Edits to a nanobody against a Microbacteriaceae transcriptional regulator

The target is a transcriptional regulator from Microbacteriaceae, or possibly one domain of it: MAEAAFDELIHAPARLRICGILRRVDQIDFTVLRDTLGIADASLSKHLRALADTGYVSSRKASSAGRTDRRQLTWLTLTPTGRRAFDGHVAALAEIAGEASPQGEAPTGASISAGPVP

The starting nanobody, numbered sequentially along its chain, is: QVQLVESGGGSVQAGGSLRLSCAASGYDGIWDYNAWFRQAPGKGDERVAVIMGTVQQANYADSVKGRFTISQDNAKNTVYLQMNSLKPEDTALYYCASYPRPPAHVREWNWGQGTQVTVSS

Backbone model:
């Protein structure tokens, strides 16, 4: 259960989308995230730096998983702090929407369960 | 336990097409990543295409963009690589890899053995 706490850093449209994607996966490499968002490398890098500076996102360089080629990919993860901040932000948005309208539907960027069974 | 088996490789003339399949067994869950790699003589492995089903996004190496298409059939646990407009430089051993989605806590890549594609001029 997340305590509602509006987060201005996460609320920027691109960073909201970044956090929403990272919340749904175990990890994602930079190129797949970039293509999912449809933005330029420099733009994604800037947003990731801002999120990393606050401790919400971590990155690591790791192999491409190829059998012989160990070229490095940049892998991105939402940290436990970032996960809590994102969930709190979503809760704050839900409170705003509930206060403005009784039509409470889950925001489309809300939790995607990676539940134990598909 | 998890096994990936490729098929569809072979010899084809330049300009031709092939469709590779990668069938998975031993895992009933959803994959976070399904990818095709290739290893050409004199080069290291190259990630040719990847599809991340959770976000429904495909990504391609520049060398194959516009010619290759990755897709997946979750009901059959099978990933496909449609290769059109093949060139001699596409000659390689093609192999698939898959990375499982949580709650599968063994978070490691699973590899196939590979299928040879040979493109002659």
């Amino acid at each position: 259960m997340a305590e509602a706490a509006f987060d201005e850093l996460i609320h920027a449209p691109a960073r909201l989308r970044i956090c929403g994607i990272l919340r749904r996966v175990d990890q994602i490499d930079f190129t797949v995230l970039r293509d999912t968002l449809g933005i330029a490398d420099a733009s994604l890098s800037k947003h990731l730096r801002a999120l990393a500076d606050t401790g919400y996102v971590s990155s690591r360089k790791a192999s491409s998983a190829g059998r012989t080629d160990r070229r490095q990919l940049t892998w991105l993860t939402l940290t436990p702090t970032g996960r809590r901040a994102f969930d709190g932000h979503v809760a704050a948005l839900a409170e705003i929407a509930g206060e403005a309208s009784p039509q409470g539907e889950a925001p489309t960027g809300a939790s995607i369960s990676a539940g134990p069974v598909p | 336990q998890v096994q990936l088996v490729e098929s569809g490789g072979g010899s084809v003339q330049a300009g031709g097409s092939l469709r590779l399949s990668c069938a998975a067994s031993g895992y009933d869950g959803i994959w976070d990543y399904n990818a095709w790699f290739r290893q050409a003589p004199g080069k290291g492995d190259e990630r040719v295409a990847v599809i991340m089903g959770t976000v429904q996004q495909a990504n391609y190496a520049d060398s194959v963009k516009g010619r290759f298409t990755i897709s997946q059939d979750n009901a059959k646990n099978t990933v496909y690589l449609q290769m059109n407009s093949l060139k001699p430089e596409d000659t390689a051993l093609y192999y698939c890899a898959s990375y499982p989605r949580p709650p599968a806590h063994v978070r490691e890549w699973n590899w196939g053995q590979g299928t040879q594609v040979t493109v002659s001029s």

All structures and binding outcomes here are computational predictions, not measurements.

Round 1 makes M52I in the nanobody's CDR2 and E108Y in its CDR3. The starting design has no reliable placement on the target, so neither old residue has known partners. The pair comes out behind the start in the prediction. The variant is also unplaced, leaving no contacts to explain the result.

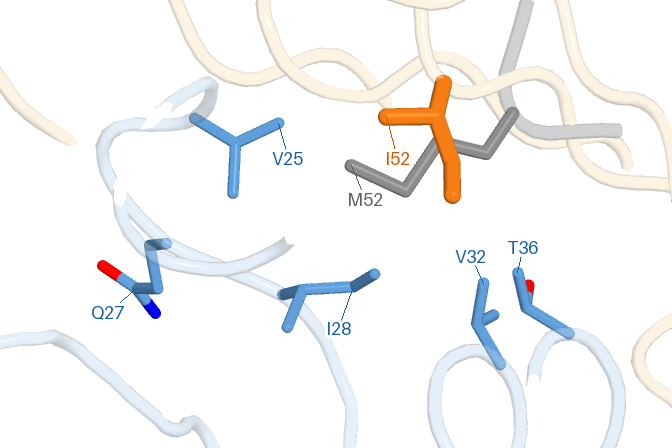
M52I near target V25, I28 and V32, with the old side chain gray, the new one orange and target residues blue, as in the other close-ups. Throughout, dashed lines are the polar contacts of just the one model drawn; the description keeps to bonds found in a majority of the models.

Round 2 edits each binding loop, with Y33N in CDR1, V55I in CDR2 and P103M in CDR3, again at residues without established contacts. In the prediction, the set falls behind the start. An aromatic ring and a rigid proline are removed together, but the position of the nanobody is too uncertain to blame either.

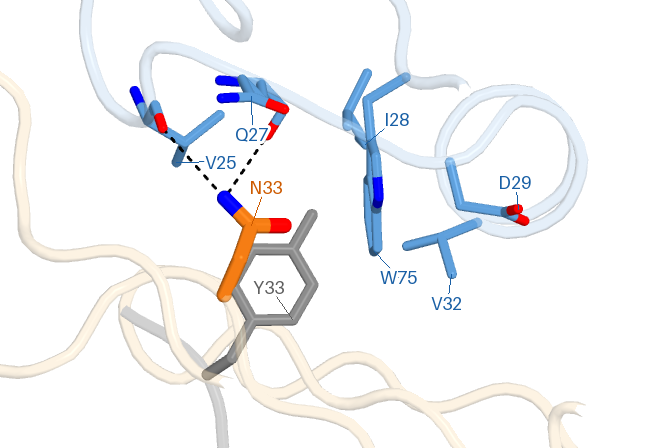
Y33N beside target I28, D29 and W75.

Round 3 combines T54S in CDR2 with R101P and W109A in CDR3, none of which has a defined partner. This variant comes out behind the start in the prediction. It finds no settled pose, and the effects of losing a charge and a large ring cannot be separated.

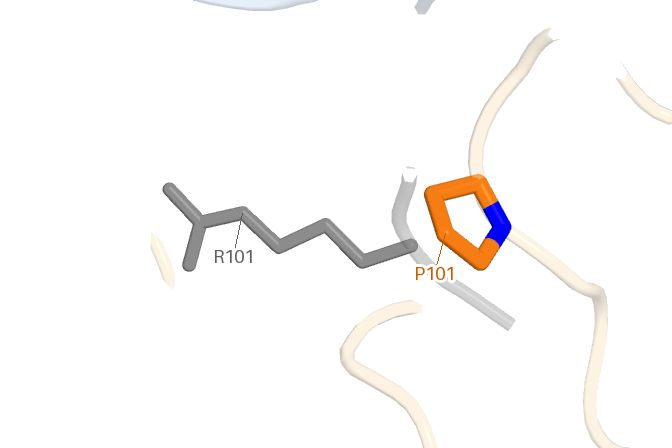
R101P, with the old binder laid onto the new pose and no target residue close enough to draw.

Round 4 tests R107P alone, replacing a CDR3 arginine whose contacts are unknown. The prediction puts it behind the start. Proline restricts the backbone, but it does not give this design a dependable binding mode.

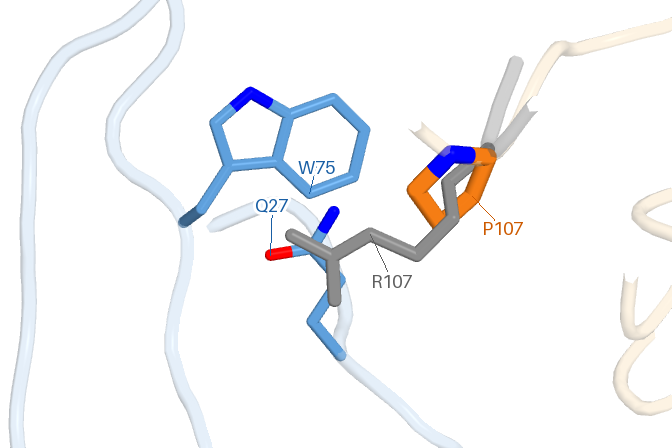
R107P with target Q27 and W75, the old binder laid onto the new pose.

Round 5 pairs R107P with R101G, removing both CDR3 arginines, neither with an assigned partner. The result trails the start in the prediction. The model still cannot place the nanobody, so the cause remains open.

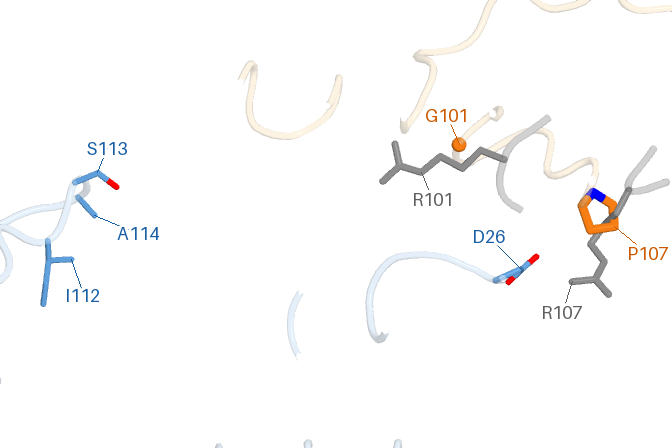
R107P and R101G with target D26, I112, S113 and A114.

Round 6 makes D32Q in CDR1 and N59D in CDR2, moving a negative charge between positions with no known contacts. The variant comes out behind in the prediction, with no trustworthy interface to interpret. The start remains the best design so far.

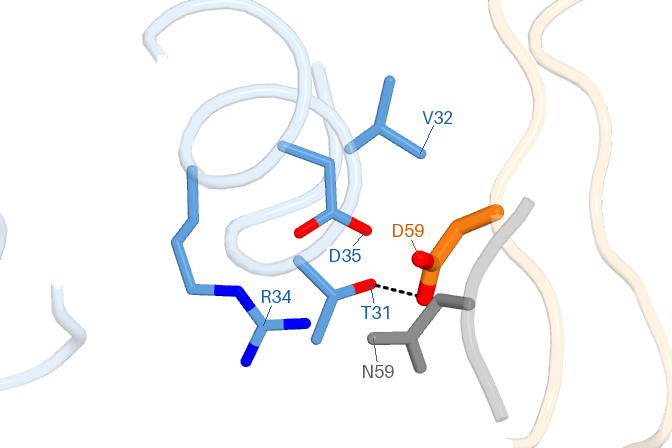
N59D near target T31, V32, R34 and D35.

Round 7 applies M52I by itself, at a methionine with no established contacts. It comes out ahead of the start in the prediction and becomes the best design so far. The nanobody now takes a defined pose, with I52 against target I28 and V32. Isoleucine is branched and less flexible than methionine, which plausibly suits this small hydrophobic patch. Comparison with round 1 suggests that E108Y cancels the benefit in that background.

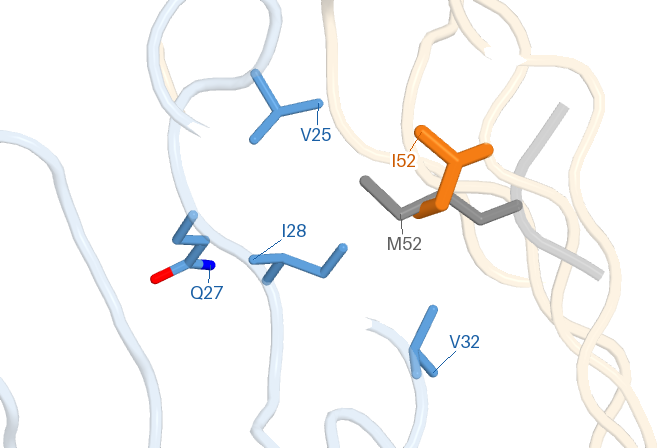
M52I among target V25, Q27, I28 and V32.

Round 8 makes V55Y in CDR2, where the valine only grazes target I21, R24 and T36. In the prediction, the edit lands far behind the best design so far. The defined pose disappears. A lightly contacting residue need not have room to grow, and the tyrosine ring may be too large to sit beside these helical residues.

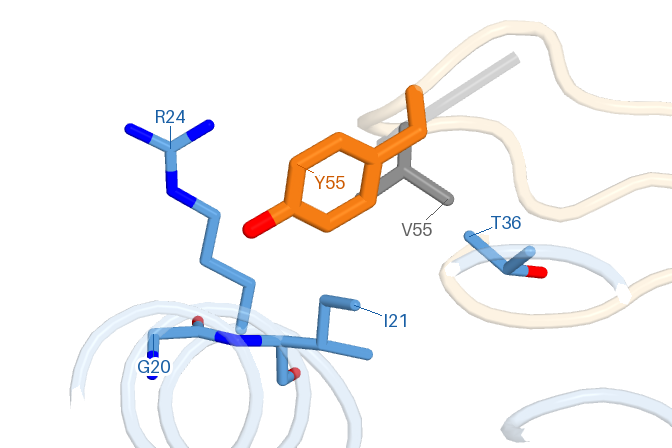
V55Y near target G20, I21, R24 and T36.

Round 9 introduces Y33W and I52F. Binder Y33 hydrogen-bonds to target D29 and rests on W75, while binder I52 lies against target I28 and V32. The pair comes out behind the round 7 design in the prediction. The nanobody binds in a different pose, with W33 on target I21, V25, I28 and V32 and both touching and hydrogen-bonding to T36, and with F52 on target R24 and T36. The larger rings may not fit the earlier arrangement, and the new hydrophobic contacts apparently do not compensate.

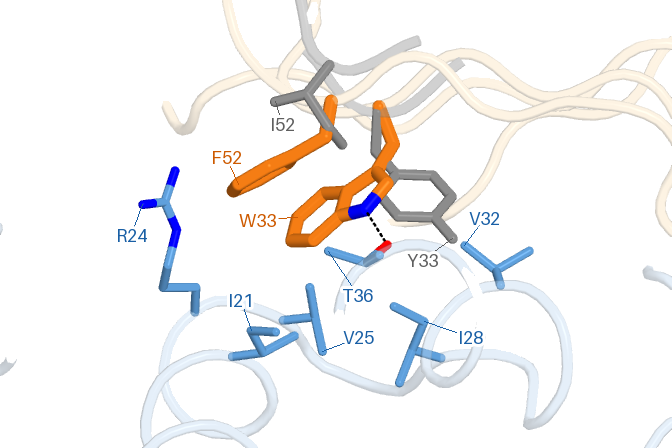
Y33W and I52F with target I21, R24, V25, I28, V32 and T36, the old binder laid onto the new pose.

Round 10 combines D32E, Y99A and P102D. Binder D32 brushes target R24 and V25. In CDR3, Y99 touches and hydrogen-bonds to target D26, and P102 sits against target V25 and D26. The prediction places the variant far behind the best design so far. No reliable pose survives. Alanine removes the tyrosine's ring and hydroxyl, and both new acids could be repelled by target D26, although no edit is tested separately.

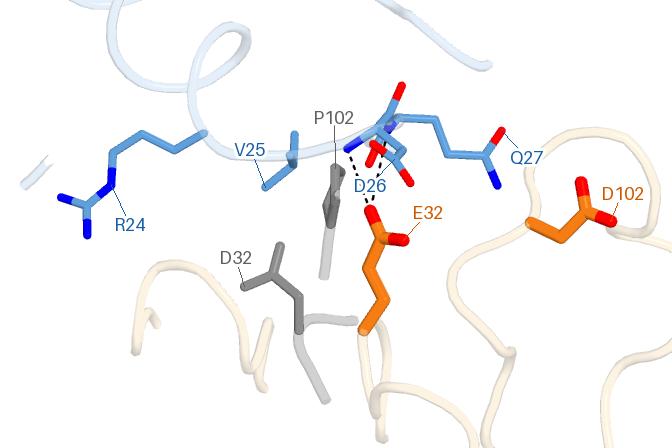
D32E and P102D beside target R24, V25, D26 and Q27.

Round 11 makes T54N and V55R. Binder T54 lies against target R24 and hydrogen-bonds to it through its own backbone, and V55 lightly touches target I21, R24 and T36. Together the edits come out far behind in the prediction. The nanobody loses its placement. An arginine near target R24 could cause repulsion, and its bulk echoes round 8, though the asparagine may also contribute.

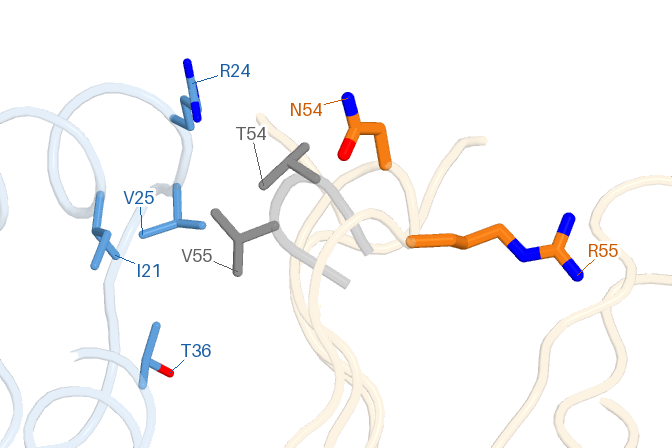
T54N and V55R near target I21, R24, V25 and T36.

Round 12 brings together Q57I, R107P and E108Y. In CDR2, Q57 contacts target T36. In CDR3, R107 forms a salt bridge with target D26, and E108 has no persistent partner. The set comes out ahead of the round 7 design in the prediction, and all three edits are carried forward. I57 keeps the T36 contact, neither P107 nor Y108 steadily touches the target, and binder V55 now settles against target R24 and V25. A more hydrophobic CDR2 or a reshaped CDR3 might offset the lost salt bridge, but credit cannot be assigned. R107P and E108Y both appeared in earlier variants that fell behind, so their effects may depend on the surrounding sequence.

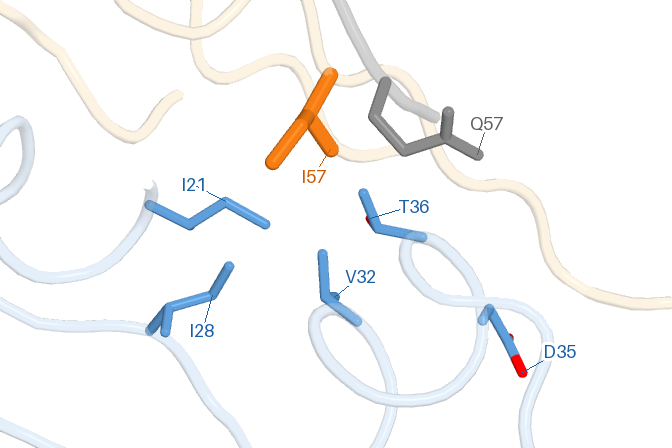
Q57I among target I21, I28, V32, D35 and T36.

Round 13 tries T54R, P102H and P107L. Binder T54 hydrogen-bonds with target R24 through both its own backbone and the arginine's, P102 grazes target D26, and P107 has no lasting contact. Against the round 12 design, the variant comes out behind in the prediction. R54 keeps only the bond from its own backbone, H102 still grazes D26, and L107 reaches target R60 and A62. The pose shifts, and binder R47 gains a hydrogen bond to target T31, but Y33 loses its bond to target D29 and framework F37 leaves target A65 and G66. These losses may outweigh the gains.

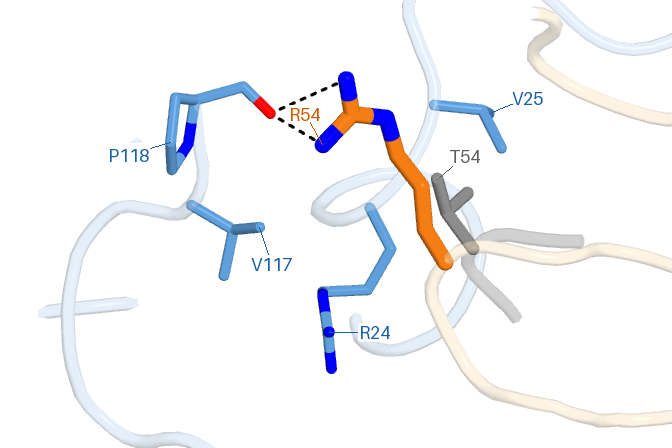
T54R with target R24, V25, V117 and P118.

Round 14 makes I57Y, where the isoleucine rests on target T36. The prediction leaves it far behind the best design so far. Y57 keeps that contact, reaches target I21 and hydrogen-bonds to target R24. In the framework, D45 and Q113 gain hydrogen bonds to target D69 and R67, while W111 loses its bond to the backbone of target A65. The ring may tilt the nanobody, but the contacts do not explain so large a drop.

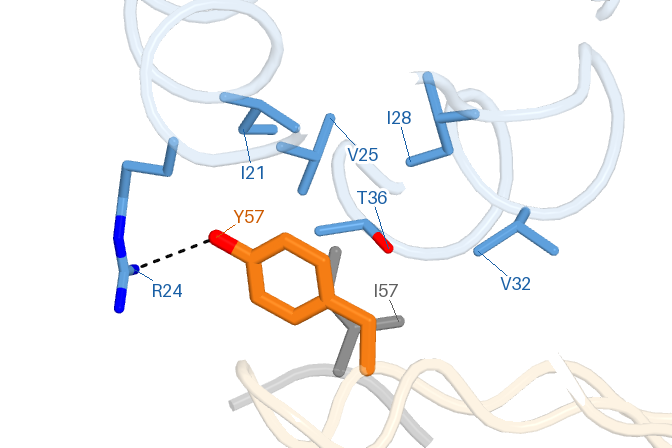
I57Y among target I21, R24, V25, I28, V32 and T36.

Round 15 pairs T54S with H105L. Binder T54 hydrogen-bonds with target R24, and H105 in CDR3 only skims target D26. The pair comes out ahead of the round 12 design in the prediction and is kept. S54 only grazes R24, and L105 has no steady partner. The gains lie elsewhere, as binder Y33 meets target I28 and hydrogen-bonds to the backbone of D29, and binder Y99 rests on target W75. The edits may let these tyrosines seat more closely, though either edit could be responsible.

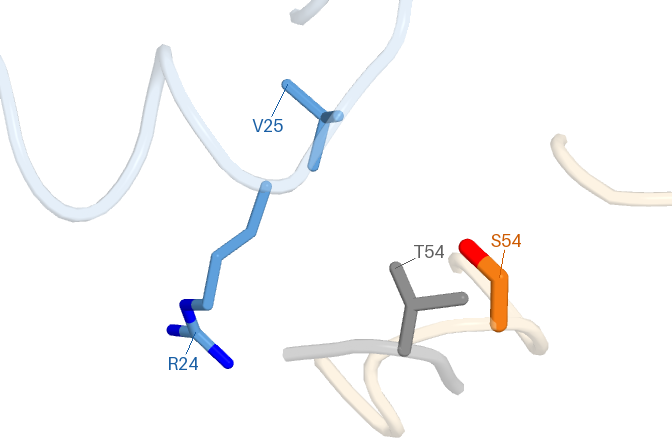
T54S beside target R24 and V25.

Round 16 combines I52L, P100L and R101H. Binder I52 contacts target I28, the backbone of P100 hydrogen-bonds to target Q27, and R101 forms a salt bridge with target D26. This variant comes out far behind the round 15 design in the prediction. It has no dependable pose. Mostly neutral histidine is a poor substitute in a salt bridge, losing proline may loosen CDR3, and leucine branches differently from isoleucine, so any of the three could contribute.

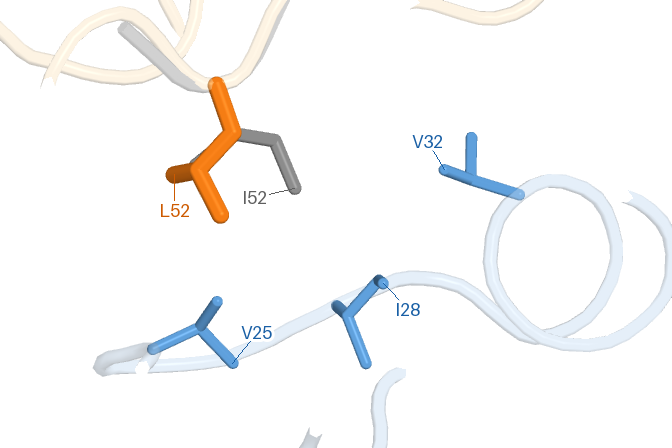
I52L with target V25, I28 and V32, the variant laid onto the earlier design's pose.

The best design overall is that of round 15, carrying M52I, T54S, Q57I, H105L, R107P and E108Y. It comes out far ahead of the start in the prediction, with a confidently modelled interface, and its sequence is: QVQLVESGGGSVQAGGSLRLSCAASGYDGIWDYNAWFRQAPGKGDERVAVIIGSVQIANYADSVKGRFTISQDNAKNTVYLQMNSLKPEDTALYYCASYPRPPALVPYWNWGQGTQVTVSS

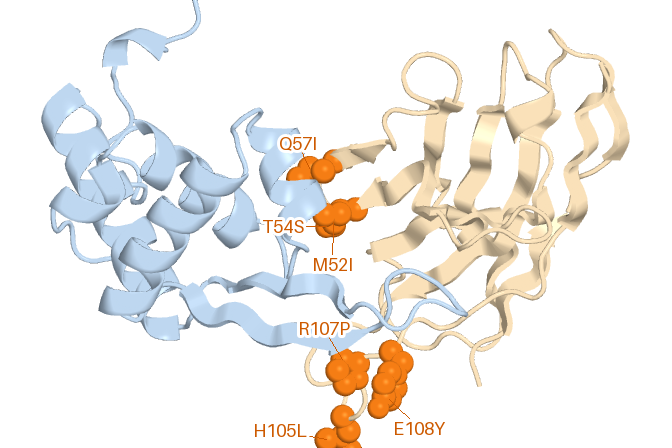
The final complex, with the target pale blue, the binder pale orange and side chains that differ from the start as orange spheres.

On the target patch formed by R24, V25, I28 and V32, the predictions favor compact hydrophobic side chains, supplied by binder V50, I52 and V55. Isoleucine at 52 is the only gain traced to a single edit. Binder N59 borders this patch and hydrogen-bonds to target D35. Around target W75 the modelled interface uses aromatic residues, namely binder Y33, Y99 and W109, with Y33 also hydrogen-bonding to target D29 and Y99 to target R60.

The target's acids are met by arginines, with binder R101 on D26 and binder R47 on D29. Binder P100 and P102 lie along target Q27, and P107 now rests on target R60 and A62. Framework residues, including F37, Q39, D45, Y95 and W111, hold the target loop from A65 to T68 through packing and hydrogen bonds. Many of these positions are never edited, so their roles rest on the modelled structure alone.

The predictions disfavor tyrosine at binder positions 55 and 57. Less certainly, since these edits come in groups, they disfavor larger rings at 33 and 52, arginine at 54 or 55 near target R24, added acid near target D26 (already close to binder D32), and replacement of binder Y99 through P102. They favor keeping the hydrophobic patch and the tyrosines well seated over adding contacts with bulkier side chains.